# Side-chain changes in a nanobody against a RelE/ParE family toxin

The target was a type II toxin-antitoxin system RelE/ParE family toxin from Endozoicomonas.

Target sequence: MIEWSSAALEQLEAHCEFIDNHVEGIASEDVVVEIVDTIASLERFPKMGRRIKNNIYKLTAVSSRYIIHYTIGNTVRIEGIYHYRQNRDRP

Starting nanobody, numbered sequentially along the chain: QVQLVESGGGLVQAGGSLRLSCAASGSISDRYILGWYRQAPGKQREVVATSFRADLPLYADSVKGRFTISRDNDKNTVDLQMNNLKPEDTADYYCRAMDRSGGGPSKTYWGQGTQVTVSS

Modelled complex:
Amino acid sequence: MIEWSSAALEQLEAHCEFIDNHVEGIASEDVVVEIVDTIASLERFPKMGRRIKNNIYKLTAVSSRYIIHYTIGNTVRIEGIYHYRQNRDRP
Amino acid sequence: QVQLVESGGGLVQAGGSLRLSCAASGSISDRYILGWYRQAPGKQREVVATSFRADLPLYADSVKGRFTISRDNDKNTVDLQMNNLKPEDTADYYCRAMDRSGGGPSKTYWGQGTQVTVSS
């Protein structure tokens, strides 16, 4: 089972808003579908991503343009969705 | 421009159900990202459920399995069915629409909110 933190869901919405406002020729819903499809693979293969530390993993999506941070416990929980150029020093 | 009006809030006992409805004044389509947010007293507003399109709902983990978002593009509505309500679901609930029309930058619209109180 895949769970989404509120933070990750809000980040996904923010990425859609950015794409729609600034990136011509790309439908944000296509990006969302590809991210969600990539995440769905984690139900069968939760360790397919790269371990960052402890139970925290990352997985890339959409030609490595997005980085999915997730944790593995009783379920897989999506903690964040980041664009590959995103500076993480400040939110 | 789209105006959003929420309805269906009220007082309900824990374990009960409520259905919130959000009516849009203008035409909406699958290009709209529609969502429900909530804000409890003293807390930040948080996303509850987002419909990126009719067949792509996502839910925050705190409500998954209990809440269902649905949209009807013909009626210009997005609803939130809330089942097995808990006192921690007490909040003001807001409808959000992000219009991704192709003629300009996307625009975000918020409703005025509807209060849900879940008594223990």

All structures and outcomes were computed, and none was confirmed by experiment.

## Step 1: methionine 98 to glutamine

Once glutamine was introduced at this CDR3 position, predicted binding stayed about the same, and the starting design remained the reference. Met98 had rested against target Cys16 and Glu17. Gln98 kept only Glu17, but binder Ser106 gained packing and a hydrogen bond there, perhaps offsetting the loss.

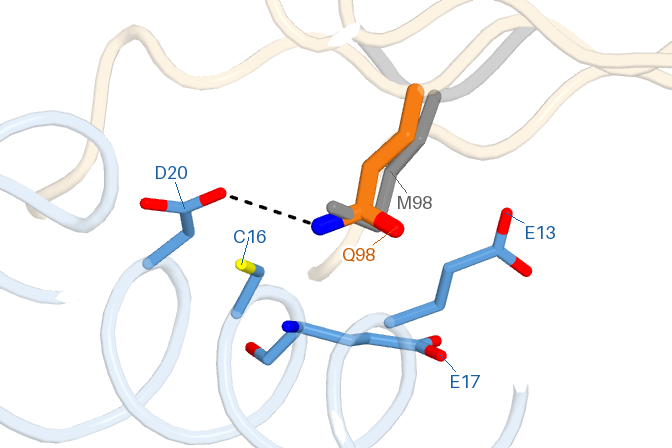
Methionine 98 to glutamine near target Cys16 and Glu17, with the old side chain gray, the new orange and target residues blue. The close-ups each come from a single predicted structure, whose polar contacts are dashed; the text counts only contacts that most of the models share.

## Step 2: phenylalanine 52 to isoleucine

With isoleucine in this CDR2 position, the binder ranked far below the reference in predicted binding. Phe52 had covered target Leu9, Leu12, Glu13, Cys16 and Val32, a largely nonpolar helical surface. The variant had no reliable placement, suggesting that a smaller, branched side chain could not replace the broad ring.

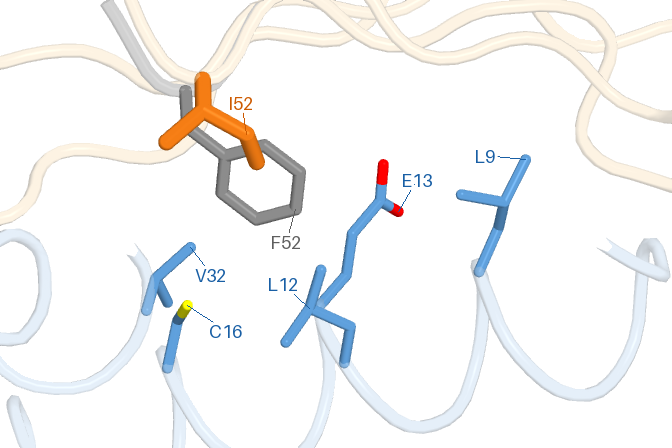
Phenylalanine 52 to isoleucine beside target Leu9, Leu12, Cys16 and Val32.

## Step 3: arginine 96 to proline

The Pro96 variant's predicted engagement with the target faded sharply, leaving its position uncertain. Arg96, in CDR3, had formed salt bridges with target Glu13 and Glu17. Proline removes the positive charge and restricts the backbone, and either could have been responsible.

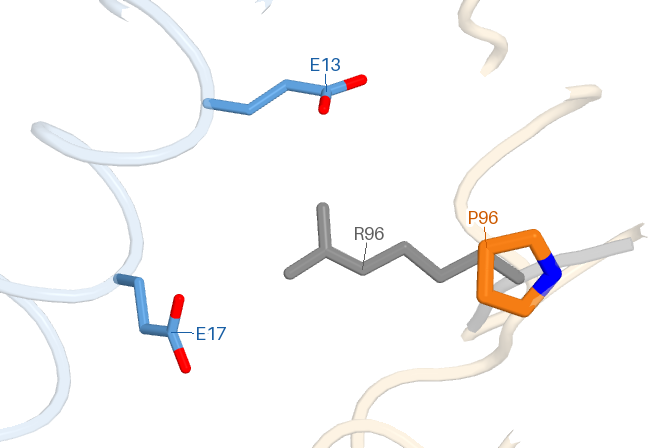
Arginine 96 to proline, laid onto the reference pose, with target Glu13 and Glu17.

## Step 4: phenylalanine 52 to isoleucine, methionine 98 to alanine, threonine 108 to asparagine

Together, these changes greatly hurt predicted binding, and no dependable complex emerged. Ile52 had been enough to do this alone. Trimming Met98, which had contacted target Cys16 and Glu17, and replacing CDR3's Thr108, which only grazed Glu17, brought no rescue.

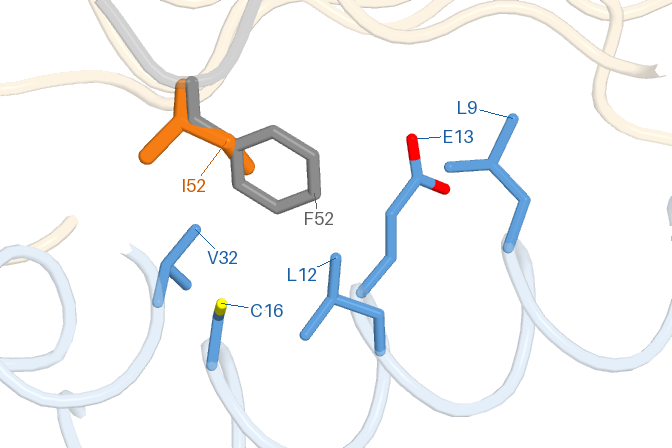
Phenylalanine 52 to isoleucine among target Leu9, Leu12, Glu13, Cys16 and Val32.

## Step 5: leucine 56 to valine, leucine 58 to valine

All told, the double valine variant was predicted to bind much more weakly. In CDR2, Leu56 had leaned on target Val32 and Val33, and Leu58 on Trp4 and Leu9. Valine is also nonpolar but shorter, so lost reach was plausible, although the model could not place the variant.

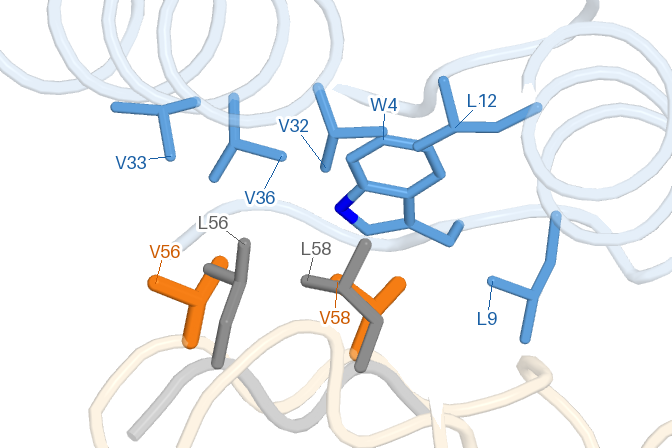
Leucines 56 and 58 to valine near target Trp4, Leu9, Val32 and Val33.

## Step 6: leucine 56 to isoleucine, leucine 58 to phenylalanine, threonine 108 to proline

The prediction was that this combination greatly weakened binding, again without a trustworthy pose. Both CDR2 replacements stayed nonpolar, hinting that shape mattered against the target's Trp4, Leu9, Val32 and Val33. However, Pro108 might also have distorted CDR3.

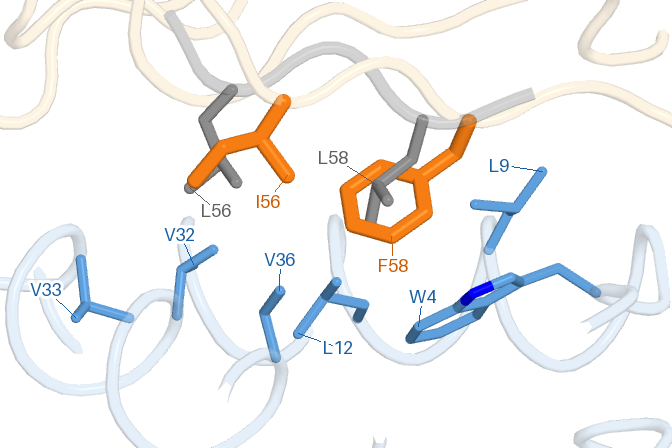
Leucine 56 to isoleucine and leucine 58 to phenylalanine near target Trp4, Leu9, Val32 and Val33.

## Step 7: serine 106 to valine

Once valine was introduced here in CDR3, the predicted interaction strengthened, and the variant became the reference. Ser106 had hydrogen-bonded to target Asn21 through both side chain and backbone. Val106 kept the backbone bond and nestled against Glu17, Asp20 and Asn21, suggesting that covering this polar surface was worth more than the hydroxyl.

Elsewhere, binder Tyr37 gained packing on target Glu10, and binder Glu46 a hydrogen bond to target Ser6. The binder's Arg96 and Met98 lost their respective contacts with target Glu17 and Cys16.

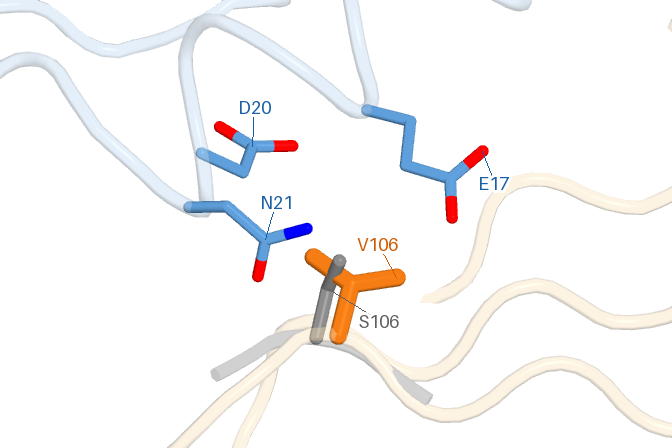
Serine 106 to valine beside target Glu17, Asp20 and Asn21.

## Step 8: threonine 50 to glycine

With glycine at this CDR2 position, the binder fell far below the reference in predicted binding and had no credible placement. Thr50 had both pressed against target Glu13 and hydrogen-bonded to it. Glycine offers no side chain for either role and may also have loosened the backbone.

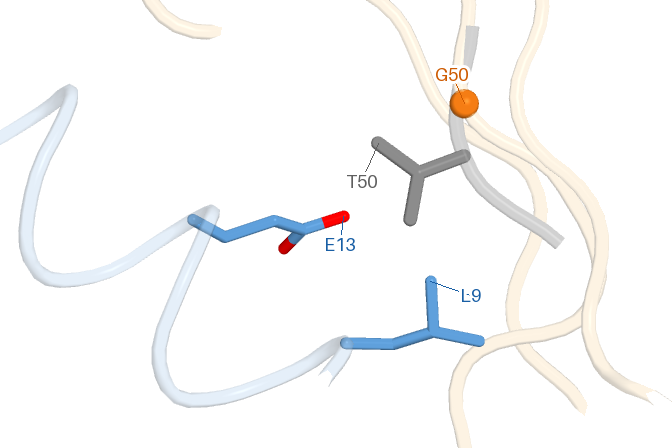
Threonine 50 to glycine near target Leu9 and Glu13.

## Step 9: isoleucine 33 to threonine, phenylalanine 52 to tyrosine, proline 105 to threonine

This variant's predicted engagement dropped steeply. In CDR1, Thr33 lost isoleucine's contact with target Cys16. Tyr52 retained target Leu12, Cys16 and Val32 but lost Leu9 and Glu13, while CDR3's position 105 still only brushed Asn21. The binder's Tyr37 and Ala60 also lost packing. Added hydroxyls may have suited the nonpolar patch poorly, though no change was isolated.

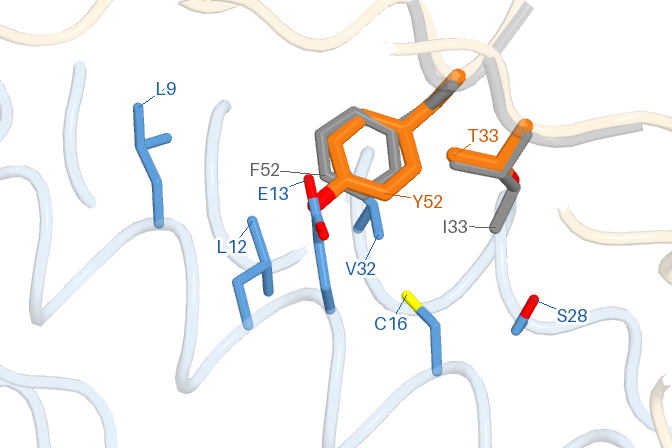
Phenylalanine 52 to tyrosine and isoleucine 33 to threonine near target Leu12, Cys16 and Val32.

## Step 10: alanine 54 to valine, aspartate 99 to valine

These changes helped predicted binding and were carried forward in the new reference. Neither position 54 in CDR2 nor position 99 in CDR3 touched the target consistently, before or after. Binder Arg100 even lost a hydrogen bond to target Ser28 and a salt bridge with Glu29, so the contacts did not explain the gain. Removing a negative charge near an acidic surface was one possibility.

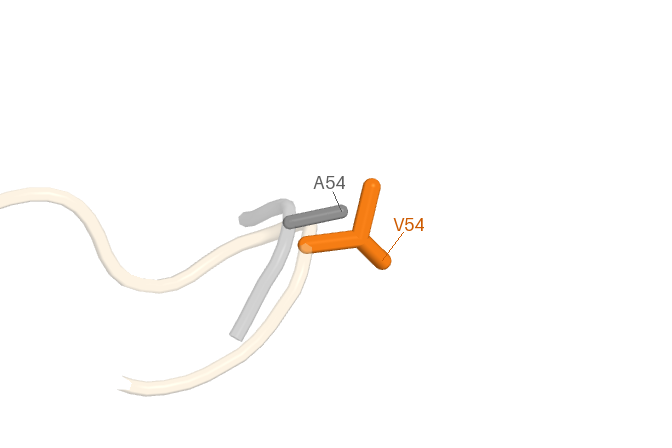
Alanine 54 to valine, with no target residue close enough to draw.

## Step 11: isoleucine 33 to valine, phenylalanine 52 to tyrosine, valine 106 to tryptophan

Overall, this variant was expected to bind far more weakly, and its pose was unresolved. It shortened the side chain touching target Cys16, added a hydroxyl to the ring over Leu9 and Leu12, and put much greater bulk where Val106 had met Glu17, Asp20 and Asn21. Any of these could have spoiled the fit.

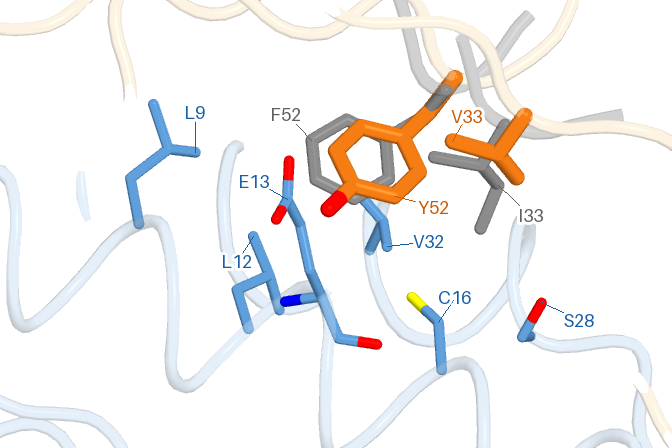
Phenylalanine 52 to tyrosine and isoleucine 33 to valine, laid onto the reference pose, near target Leu12, Cys16 and Val32.

## Step 12: aspartate 30 to asparagine, proline 105 to serine

The model indicated that this pair greatly weakened binding. Position 30 in CDR1 still had no lasting target contact, and position 105 still skimmed target Asn21. Binder Tyr37 lost its packing on target Glu10, which hardly explained so large a drop. Proline may have helped hold CDR3 in shape.

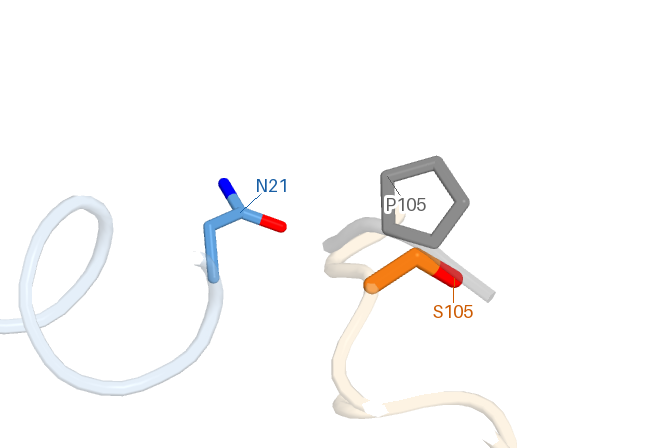
Proline 105 to serine beside target Asn21.

## Step 13: proline 57 to isoleucine, methionine 98 to glutamine, threonine 108 to isoleucine

Once these changes were introduced, the predicted interaction strengthened, and all were kept in the new reference. Position 57 in CDR2 still made no steady contact, and Ile108, like threonine, only grazed target Glu17. Met98 had by then been resting on target Glu13 and Glu17, and Gln98 kept only the latter.

Binder Thr50 gained packing on target Leu9, perhaps through a small CDR2 adjustment. Gln98 alone had been neutral in the starting design, but credit here could not be assigned.

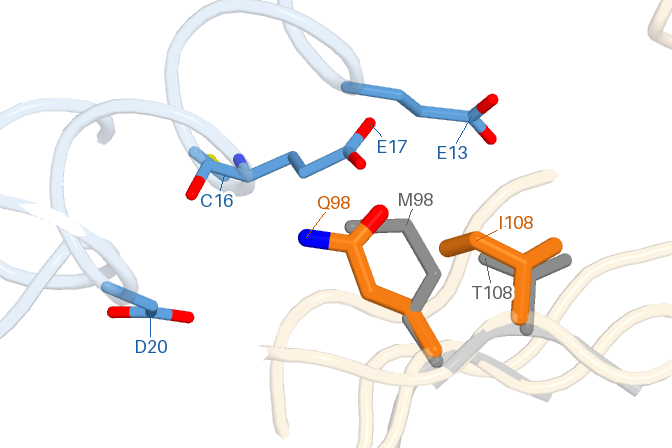
Methionine 98 to glutamine and threonine 108 to isoleucine near target Glu13 and Glu17.

## Step 14: phenylalanine 52 to isoleucine, leucine 56 to histidine

With both changes, the binder ranked far below the reference in predicted binding and could not be positioned with confidence. Besides losing the Phe52 ring, it placed polar histidine where leucine had met target Val32 and Val33. The earlier result for Ile52 left histidine's own effect unknown.

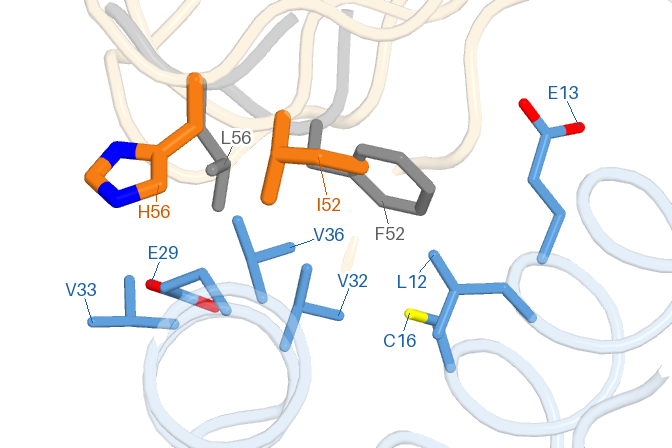
Phenylalanine 52 to isoleucine and leucine 56 to histidine near target Leu12, Val32 and Val33.

## Step 15: phenylalanine 52 to threonine, leucine 56 to tryptophan

This variant's modelled engagement fell away sharply, with no convincing pose. Threonine is small and polar for the surface Phe52 had covered around target Leu9 and Leu12. A large ring at position 56, previously against target Val32 and Val33, apparently did not compensate.

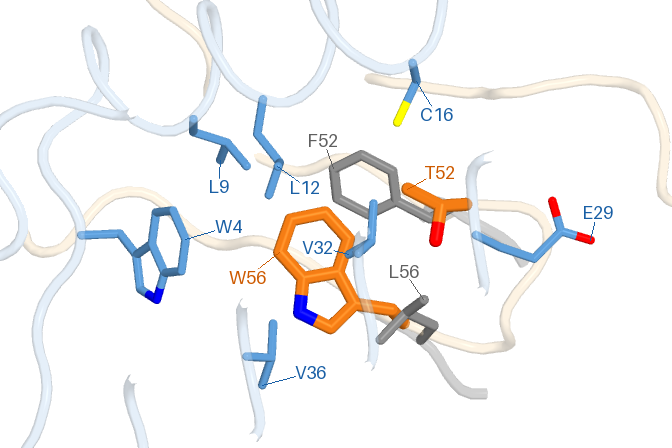
Phenylalanine 52 to threonine and leucine 56 to tryptophan, laid onto the reference pose, near target Leu9, Leu12 and Val32.

## Step 16: phenylalanine 52 to isoleucine, proline 105 to glycine

This pairing badly hurt predicted binding. Ile52 touched only target Glu29 and Val32, giving up Leu9, Leu12, Glu13 and Cys16, consistent with the ring being needed to span that patch. Gly105 lay just within reach of target Asp20 and Asn21. Binder Arg100 traded a hydrogen bond to the Asp20 backbone for a salt bridge with that residue, while binder Tyr37 and Thr50 lost packing.

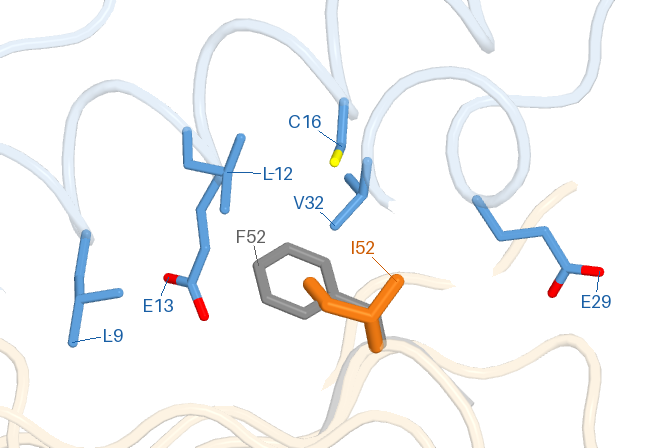
Phenylalanine 52 to isoleucine with target Leu9, Leu12, Glu29 and Val32.

## Step 17: threonine 50 to leucine, arginine 96 to serine, arginine 100 to serine

In all, this variant was predicted to bind much more weakly and lacked a reliable placement. It removed the Thr50 hydroxyl and Arg96 charge that had held target Glu13, and the Arg100 side chain that had lain against target Asp20. The acidic surface was probably left short of partners.

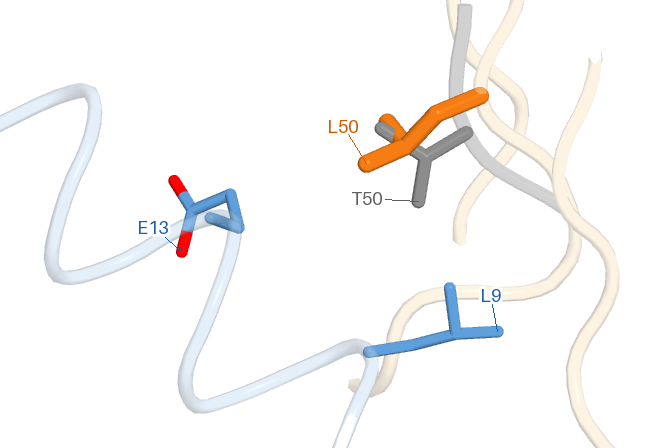
Threonine 50 to leucine beside target Leu9 and Glu13.

## Step 18: glutamine 98 to alanine, valine 106 to serine

The prediction was that these changes greatly weakened binding. Ala98 scarcely reached target Glu17. Ser106 regained its side-chain hydrogen bond to target Asn21 but surrendered valine's packing, and binder Thr50 lost target Leu9. Binder Arg96 recovered its salt bridge with Glu17, yet these polar gains apparently could not repay the lost coverage.

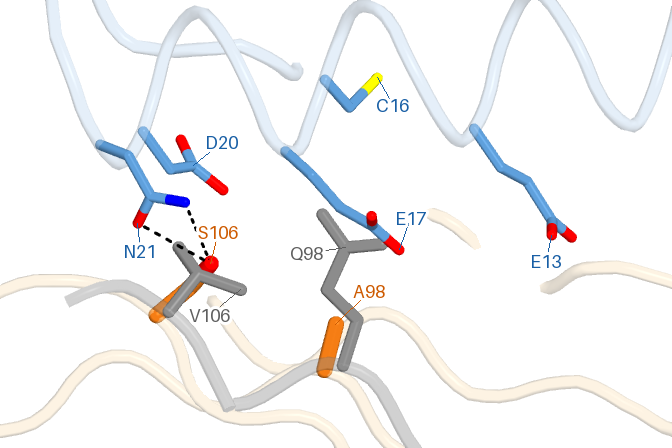
Valine 106 to serine and glutamine 98 to alanine near target Glu17, Asp20 and Asn21.

## What the target asked of a binder

The best design came from step 13, carrying Val54, Ile57, Gln98, Val99, Val106 and Ile108. Its predicted binding was far better than at the start, with a confidently modelled interface.

Final sequence: QVQLVESGGGLVQAGGSLRLSCAASGSISDRYILGWYRQAPGKQREVVATSFRVDLILYADSVKGRFTISRDNDKNTVDLQMNNLKPEDTADYYCRAQVRSGGGPVKIYWGQGTQVTVSS

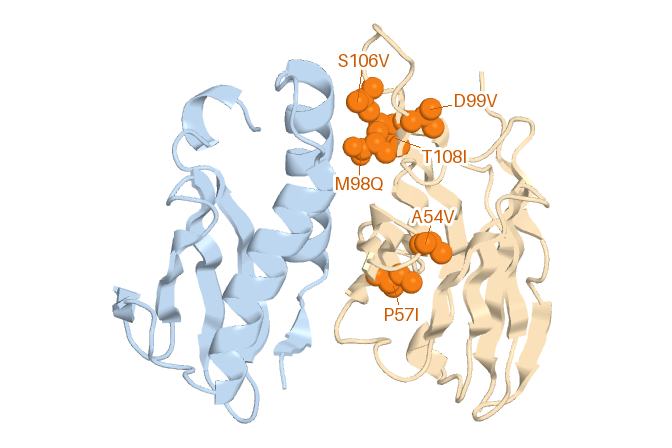
The final complex, with the target pale blue, the binder pale orange and changed side chains as orange spheres.

The predictions favored a nonpolar core, with binder Phe52 spanning target Leu9, Leu12, Cys16 and Val32, supported by Ile33, Leu56 and Leu58. Target Glu13 was served by hydrogen bonds from binder Tyr37 and Thr50 and a salt bridge from Arg96. Beside target Glu17, Asp20 and Asn21, the predictions preferred compact, nonpolar Val106 to serine, while position 98 accepted methionine or glutamine.

Framework contacts, never varied directly, completed the interface. Binder Val47 lay against target Ser6, Leu9 and Glu10, and binder Asp61 bonded to the target's Trp4 backbone and Arg77.

The predictions argued against losing the ring at binder position 52 or stripping Glu13 of its partners. They also disfavored replacing Leu56, Leu58 or Pro105, although that evidence came only from combined changes.